Mutating a minibinder against an SRPBCC family protein

The target is an SRPBCC family protein, or possibly one domain of it, from a Chloroflexota bacterium. The site lies mainly on a helical stretch near its C-terminus, where hydrophobic side chains sit beside polar and charged ones.

Target sequence: MAKIVARQIVPGSQELVWHVLSDFERTSEWVPSAVSIEHTGGPPKSMGREHTVRYDNGLEAHQRIVAWDDSRRLAWRTEQEMLGGRDVSKFNNVRTTVDLRPSGSNTEVTVTRTWSGGGPLGLIRSFGQKAAVKQEFEELLANLNSIMNDSTGSSS

Starting binder, a helical minibinder of 82 residues: SRERERRIAARVRERALAFGDRVGDPELYRILERTLASEYFREFVREMIGTGLSDAELVRLMVAAVVAPGVAQLRRLRARRQ

Co-folded model of the target and the binder:
């Protein structure tokens, strides 16, 4: 089981951060390279929601929300990745979790991704993915920090 | 062994950073250096040694495993910013 974790303190309360995370129309503002999200099944704002995120390179990630703990935790599985109608999934059991903890009046955001699989060359493939995921998470946290700075410091 | 791990890690670092120097892009060099200094790179060296490949084969594969994703990462970052 491979795992990558990143964390950053962002301005604003857990409730304010949660509002950004759970407003799926805002997904492209904080998820790196995401250009759109489409609800495809399940409830619109709870565990069991299914949606597809489309990225700027044409990749589509089919995802299902597996944890919805208001102002504390949002988690999803990426069940399939498609490119040009073809399944290009490289890893199994891909789960991403965003955890929120108070840090004074602000919020510590922790983003975690775990995955498995990959066959005999899985070590090399997984290592390459770890570097990419770490960069993705740093960008995600920087984007979220920028959103929260705008929301809490708009008079600047 | 620990000596073998250190030797392989050093050879991978040397070759990956030599690639960064040849490209001459400071942002790429920083990406490669961060990866090579990471705990997950140290873990990767230990895991690869356990595969039974020769030192030369390990170094070759691991250099590629550091460099190719580093280049892809730089390209993604630049596409989003510029």
């Amino acid at each position: 089981m491979a795992k990558i974790v990143a964390r950053q303190i962002v301005p604003g309360s857990q409730e304010l951060v949660w509002h950004v995370l759970s407003d799926f129309e805002r997904t492209s503002e904080w998820v790196p390279s995401a250009v759109s999200i489409e609800h495809t099944g399940g409830p619109p704002k709870s565990m069991g929601r299914e949606h597809t995120v489309r990225y700027d390179n044409g990749l589509e990630a089919h995802q299902r929300i597996v944890a919805w703990d208001d102002s504390r935790r949002l988690a999803w599985r990426t069940e399939q990745e498609m490119l040009g109608g073809r399944d290009v999934s490289k890893f199994n059991n891909v789960r991403t979790t965003v955890d929120l903890r108070p840090s004074g009046s602000n919020t510590e955001v922790t983003v975690t991704r775990t995955w498995s699989g990959g066959g005999p060359l899985g070590l090399i493939r997984s290592f390459g993915q770890k570097a990419a995921v770490k960069q993705e998470f740093e960008e995600l946290l920087a984007n979220l920090n920028s959103i929260m700075n705008d929301s809490t410091g708009s008079s600047s | 062994s620990r000596e073998r791990e250190r030797r392989i890690a050093a050879r991978v670092r040397e070759r990956a950073l030599a690639f960064g120097d040849r490209v001459g892009d400071p942002e790429l060099y920083r990406i490669l250096e961060r990866t090579l200094a990471s705990e997950y790179f140290r873990e990767f060296v230990r895991e690869m040694i356990g595969t039974g490949l020769s030192d030369a084969e390990l170094v070759r594969l691991m250099v590629a495993a550091v460099v190719a994703p580093g280049v892809a990462q730089l390209r993604r970052l630049r596409a989003r910013r510029q």

All structures and binding outcomes here come from computation, not from measurement.

At the start, the binder's Thr35, Tyr40, Phe41, Phe44, Ala65 and Val66 gather around target Phe127. Binder Met48 lies against target Leu123 and Ile124, while binder Gln73 and Arg80 reach target Gln135 and Glu139, respectively. Each trial mutates the best design so far and is compared with it. Mutations always refer to the binder.

1. What follows from Met48Gln + Leu77His, in helices 3 and 4? Prediction: the design ranks worse, and the starting binder stays. Met48 rests on target Leu123 and Ile124, whereas Leu77 only grazes target Gln135 and Glu139. The variant has no reliable pose, so its contacts are unknown. A polar amide plausibly suits that hydrophobic patch less than methionine does, but the histidine could also contribute.

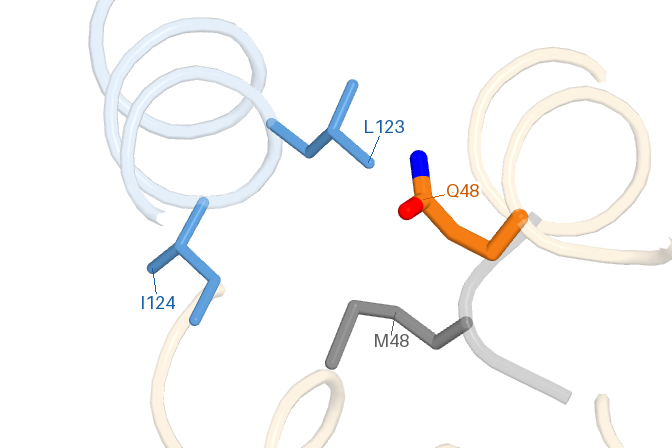
Met48Gln beside target Leu123 and Ile124, with the old side chain in gray, the new one in orange and target residues in blue. The close-ups each come from a single predicted structure, whose polar contacts are dashed; the discussion ignores those that don't recur across predictions.

2. How does Gly50Ala + Pro69Asn fare, in the same two helices? Prediction: it ranks better and becomes the best design so far. Position 50 makes no lasting target contact either way. Pro69 lies against target Gly128, while Asn69 meets Phe127. Binder Phe44 and Leu53 gain contact with target Leu123 and Pro120, respectively, although binder Ala65 leaves Phe127 and Gln73 stops packing on Gln135. Glycine and proline both tend to destabilize helices, so either replacement might help.

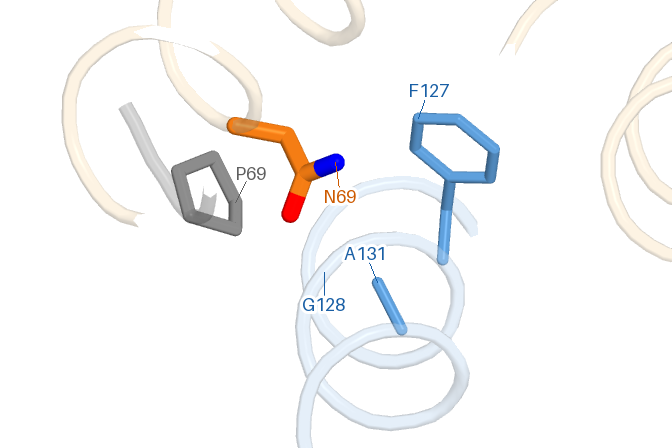
Pro69Asn with target Phe127, Gly128 and Ala131.

3. What about Arg46Glu + Val66Ser, again in helices 3 and 4? Prediction: the pair ranks better, and both are carried forward. Neither residue at 46 steadily touches the target, and Ser66 merely brushes target Phe127 where valine presses on it. Binder Gln73 gains packing with target Ala131 and Gln135, plus a backbone hydrogen bond with the latter, while binder Leu53 loses target Pro120. The smaller serine may let helix 4 settle differently, though its effect cannot be separated from the charge reversal.

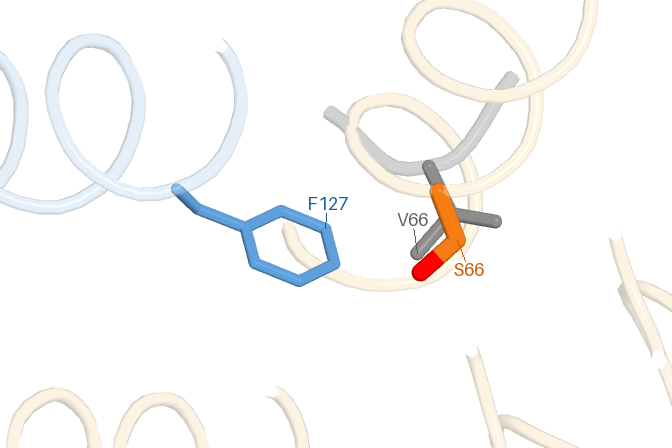
Val66Ser beside target Phe127.

4. Where does Phe41Ala + Arg76Gln leave the design? Prediction: it ranks far worse, and both mutations are dropped. Phe41, in helix 3, packs against target Phe127. Arg76, in helix 4, lies on target Ala132 and hydrogen-bonds to Gln135. The variant cannot be placed with confidence. Alanine removes an aromatic ring and glutamine shortens a polar reach, so either could be responsible.

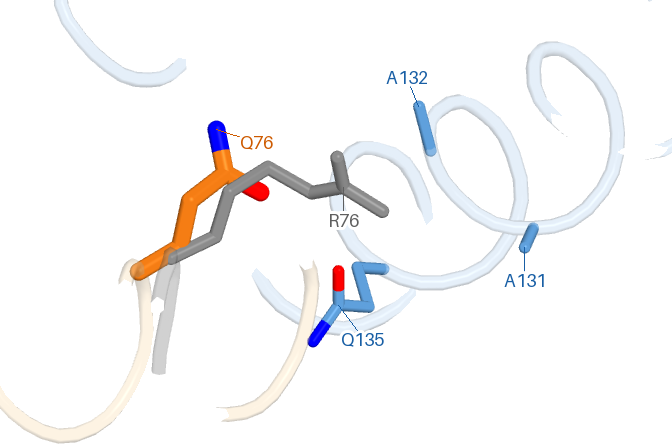
Arg76Gln, laid onto the earlier design's pose, with target Ala131, Ala132 and Gln135.

5. What does Met48Val do by itself in helix 3? Prediction: the variant ranks far worse and is discarded. Methionine's contacts with target Leu123 and Ile124 give way to an uncertain pose. Valine is hydrophobic too, but it is shorter, branches next to the backbone and favors helices less. The inference is that this position needs length and flexibility as well as a nonpolar surface.

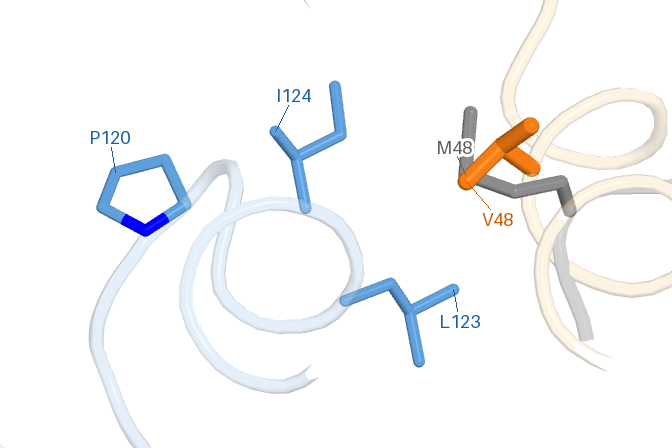
Met48Val near target Pro120, Leu123 and Ile124.

6. And Phe41Tyr + Glu47Ile, both in helix 3? Prediction: a far worse rank, so neither is kept. Before the change, Phe41 meets target Phe127 and Glu47 meets target Leu123; afterward no dependable pose emerges. Tyrosine's hydroxyl may be hard to accommodate in a hydrophobic cluster, and isoleucine replaces a charge with a branched, nonpolar side chain. The trial cannot tell these possibilities apart.

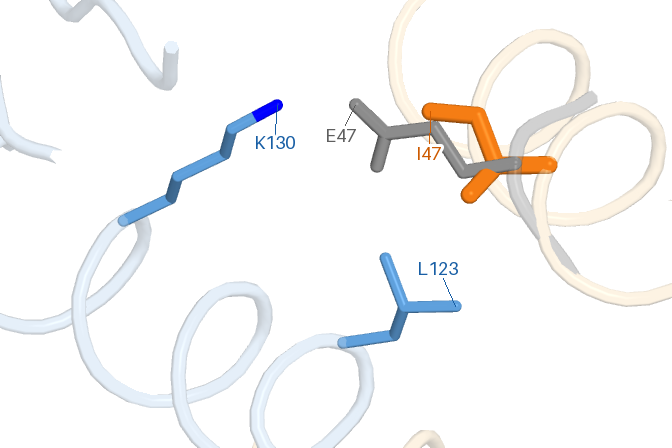
Glu47Ile with target Leu123 and Lys130.

7. What comes of Asp21Glu + Tyr40Phe, in helices 1 and 3? Prediction: the rank is about the same, and the best design so far stands. Position 21 has no steady target contact in either form. Tyr40 touches target Ile4, Phe127, Lys130 and Ala131; Phe40 exchanges Phe127 for Lys134. Binder Gln73 also stops packing against target Gln135. The tyrosine hydroxyl seems to contribute little.

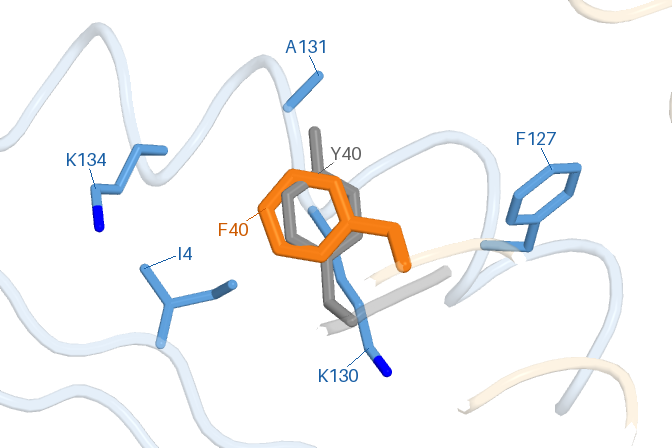
Tyr40Phe among target Ile4, Phe127, Lys130, Ala131 and Lys134.

8. How does helix 4 respond to Ser66Met? Prediction: the design ranks worse, so serine remains. Methionine packs against target Phe127, which serine hardly reaches. Yet binder Tyr40 loses target Phe127 and Ala131, and binder Gln73 loses its packing on Gln135. The larger side chain probably displaces other parts of the interface: a new contact can cost more than it brings.

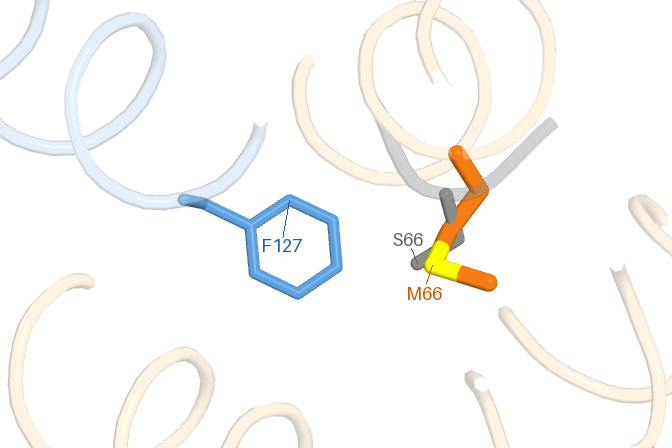
Ser66Met beside target Phe127.

9. What happens with Glu47Phe + Met48Ala, neighbors in helix 3? Prediction: this ranks far worse and is set aside. Both original residues touch target Leu123, Met48 also touches Ile124, and the variant has no trustworthy pose. Shortening residue 48 fits the result with valine, and a ring next door apparently does not compensate. Phenylalanine's own effect remains unknown.

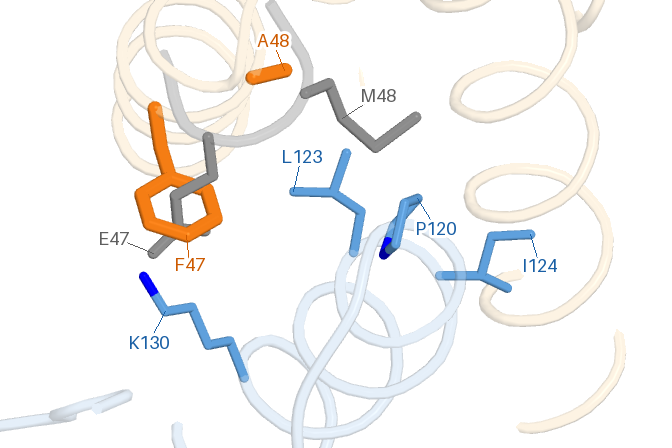
Glu47Phe and Met48Ala with target Pro120, Leu123, Ile124 and Lys130.

10. What is the effect of Glu43Asp in helix 3? Prediction: it ranks worse, and glutamate stays. Glu43 forms a salt bridge with target Lys130, but Asp43 scarcely touches that lysine. The charge is unchanged and the side chain is one methylene shorter, so reach is the likely explanation.

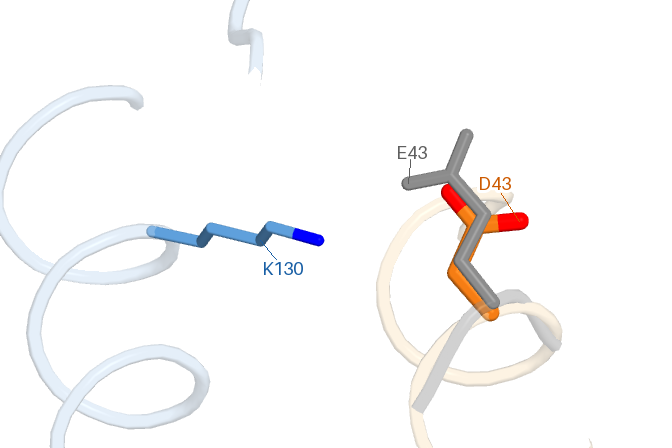
Glu43Asp beside target Lys130.

11. How does Tyr40Asp, also in helix 3, compare? Prediction: it ranks far better and becomes the best design so far. Aspartate gives up tyrosine's contacts with target Ile4 and Ala131, keeps Phe127 and Lys130, and forms a salt bridge with Lys134. Binder Met48 and Leu53 gain target Pro120, while binder Gln73 loses its packing and hydrogen bond with Gln135. A small acid plausibly suits these lysines better than either aromatic ring, and may let the binder sit closer to Pro120.

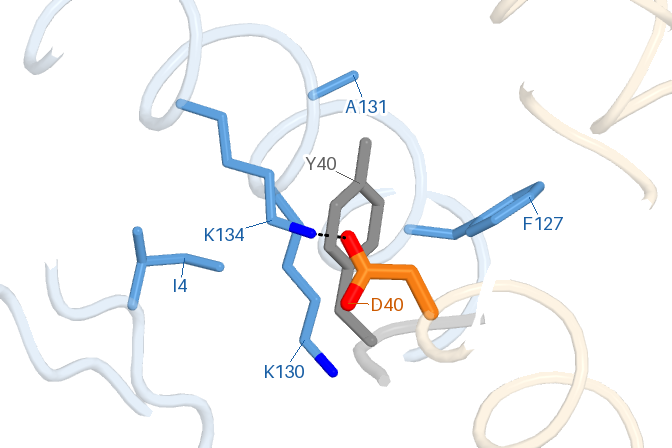
Tyr40Asp among target Ile4, Phe127, Lys130, Ala131 and Lys134.

12. What does Phe41Ile bring to the next position along? Prediction: the design ranks far worse, and phenylalanine is retained. Phe41 packs against target Phe127, whereas the isoleucine variant yields no convincing pose. With only one mutation, the loss belongs to this position. A flat aromatic ring probably provides a fit, against the target or within the binder, that a branched aliphatic chain cannot.

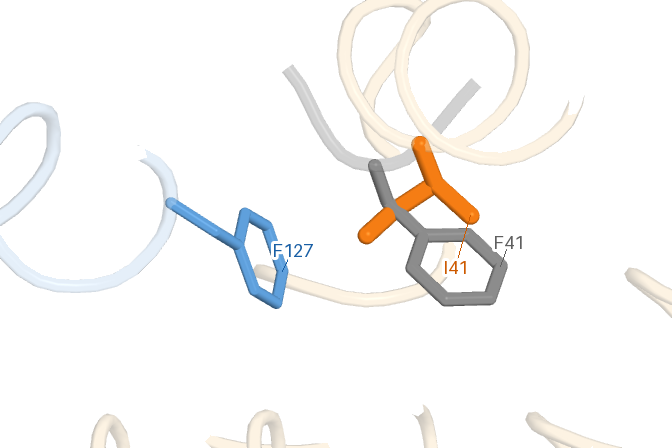
Phe41Ile, laid onto the earlier design's pose, beside target Phe127.

13. What follows from Tyr29Ala + Glu47Asp, in helices 2 and 3? Prediction: the two designs rank about equally, and the mutations are not adopted. Position 29 has no lasting target contact before or after, and Asp47 touches target Leu123 as glutamate does. Unlike Glu43, this acid has no salt bridge with the target to lose, which may be why shortening it is tolerated.

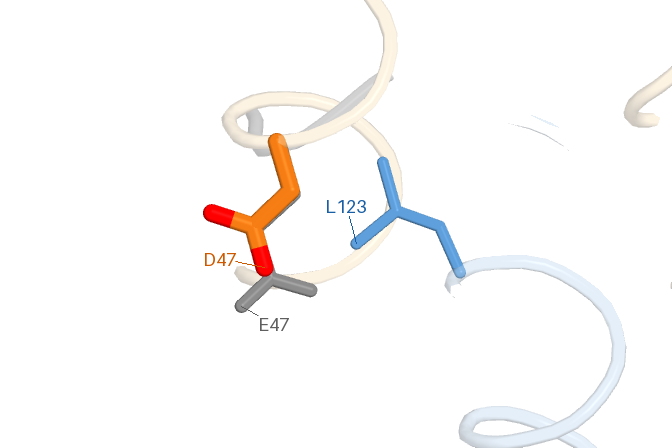
Glu47Asp beside target Leu123.

14. How about Asp21Glu + Val67Ala, in helices 1 and 4? Prediction: the rank is essentially unchanged, and the best design so far stays. Neither position holds a steady contact with the target, whichever residue occupies it. Modest changes away from the contact surface seem to matter little here.

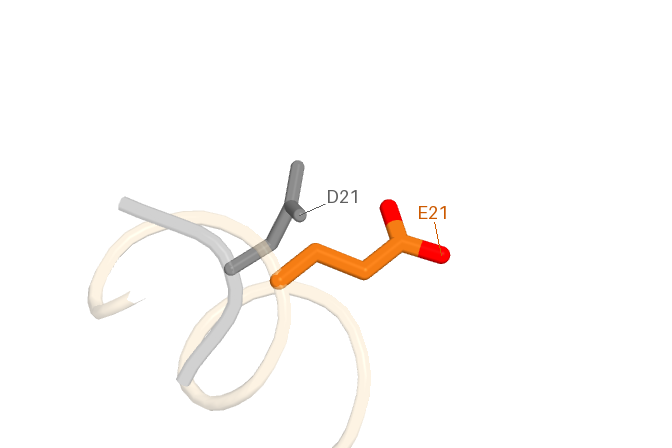
Asp21Glu, with no target residue close enough to be drawn.

15. What do Ser66Val + Asn69Leu do in helix 4? Prediction: together they rank worse and are dropped. Val66 packs on target Phe127 where serine only grazes it. Leu69 touches Phe127 and Ala131 but cannot make the side-chain hydrogen bond that asparagine can offer the Phe127 backbone. Binder Leu61 gains target Ile124, while binder Gln73 and Arg76 lose target Ala131 and Ala132, respectively. Extra bulk at 66, the missing hydrogen bond or both could explain the decline.

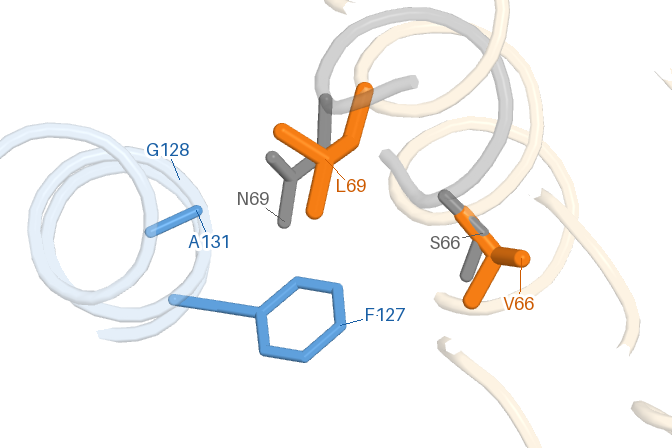
Asn69Leu and Ser66Val with target Phe127, Gly128 and Ala131.

16. Where does Asp40Tyr + Glu47Ile, in helix 3, stand? Prediction: it ranks far worse, so both acids stay. Tyr40 spreads across target Ile4, Phe127, Lys130, Ala131 and Lys134, but the Lys134 salt bridge is gone. Ile47 still touches target Leu123. Binder Phe44 loses Leu123, and binder Met48 and Leu53 lose Pro120. Undoing trial 11 could account for much of this, although isoleucine may add to it.

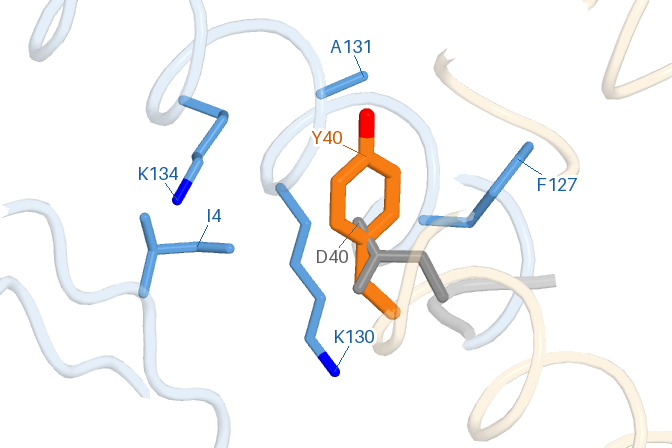
Asp40Tyr among target Ile4, Phe127, Lys130, Ala131 and Lys134.

17. What results from Glu47Asp + Val67Ala, in helices 3 and 4? Prediction: the variant ranks about level with the best design so far, which is kept. Asp47 preserves the contact with target Leu123, and position 67 still makes no steady target contact. This agrees with trials 13 and 14, where each mutation appears with a different partner.

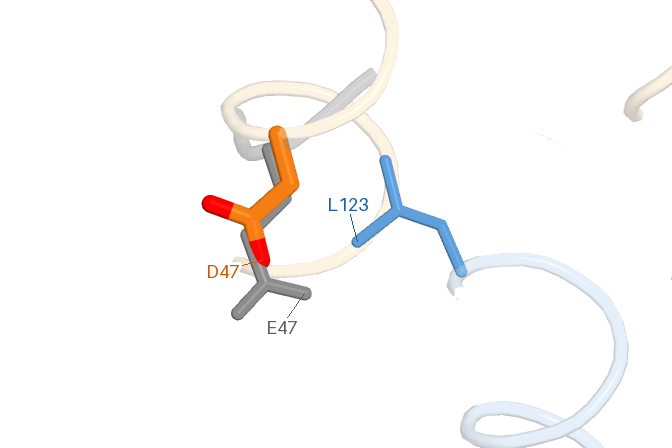
Glu47Asp next to target Leu123.

The overall best is the design from trial 11, carrying Tyr40Asp + Arg46Glu + Gly50Ala + Val66Ser + Pro69Asn. It ranks far better than the start, and its predicted interface is confident.

Final binder: SRERERRIAARVRERALAFGDRVGDPELYRILERTLASEDFREFVEEMIATGLSDAELVRLMVAASVANGVAQLRRLRARRQ

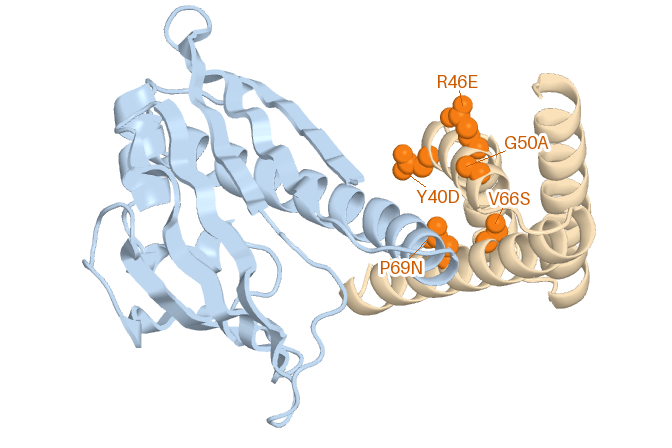
The whole final complex, with the target in pale blue, the binder in pale orange and side chains that differ from the start as orange spheres.

What, then, does this target want from a binder? The predictions favor a hydrophobic center around target Pro120, Leu123, Ile124 and Phe127. The clearest needs are the aromatic ring of binder Phe41 and the long, flexible Met48. Binder Thr35, Phe44, Thr51, Leu53 and Ala65 complete this packing, though none is tested by mutation.

Beside that center, the predictions favor acids of suitable length: binder Asp40 for target Lys134, and binder Glu43 for target Lys130. Either acid serves at binder position 47. On helix 4 they favor a small Ser66 and an Asn69 that hydrogen-bonds to the target's Phe127 backbone, although asparagine is never tested alone. Farther along, binder Gln73 meets target Ala131, Arg76 hydrogen-bonds to target Gln135, and Arg80 pairs with target Glu139; their individual contributions are unresolved.

The predictions argue against replacing Phe41 or Met48, shortening Glu43, placing an aromatic ring at 40 or adding bulk at 66. Hydrophobic residues at 47 also appear only in designs that rank far worse, but always alongside another mutation, so that warning is less certain.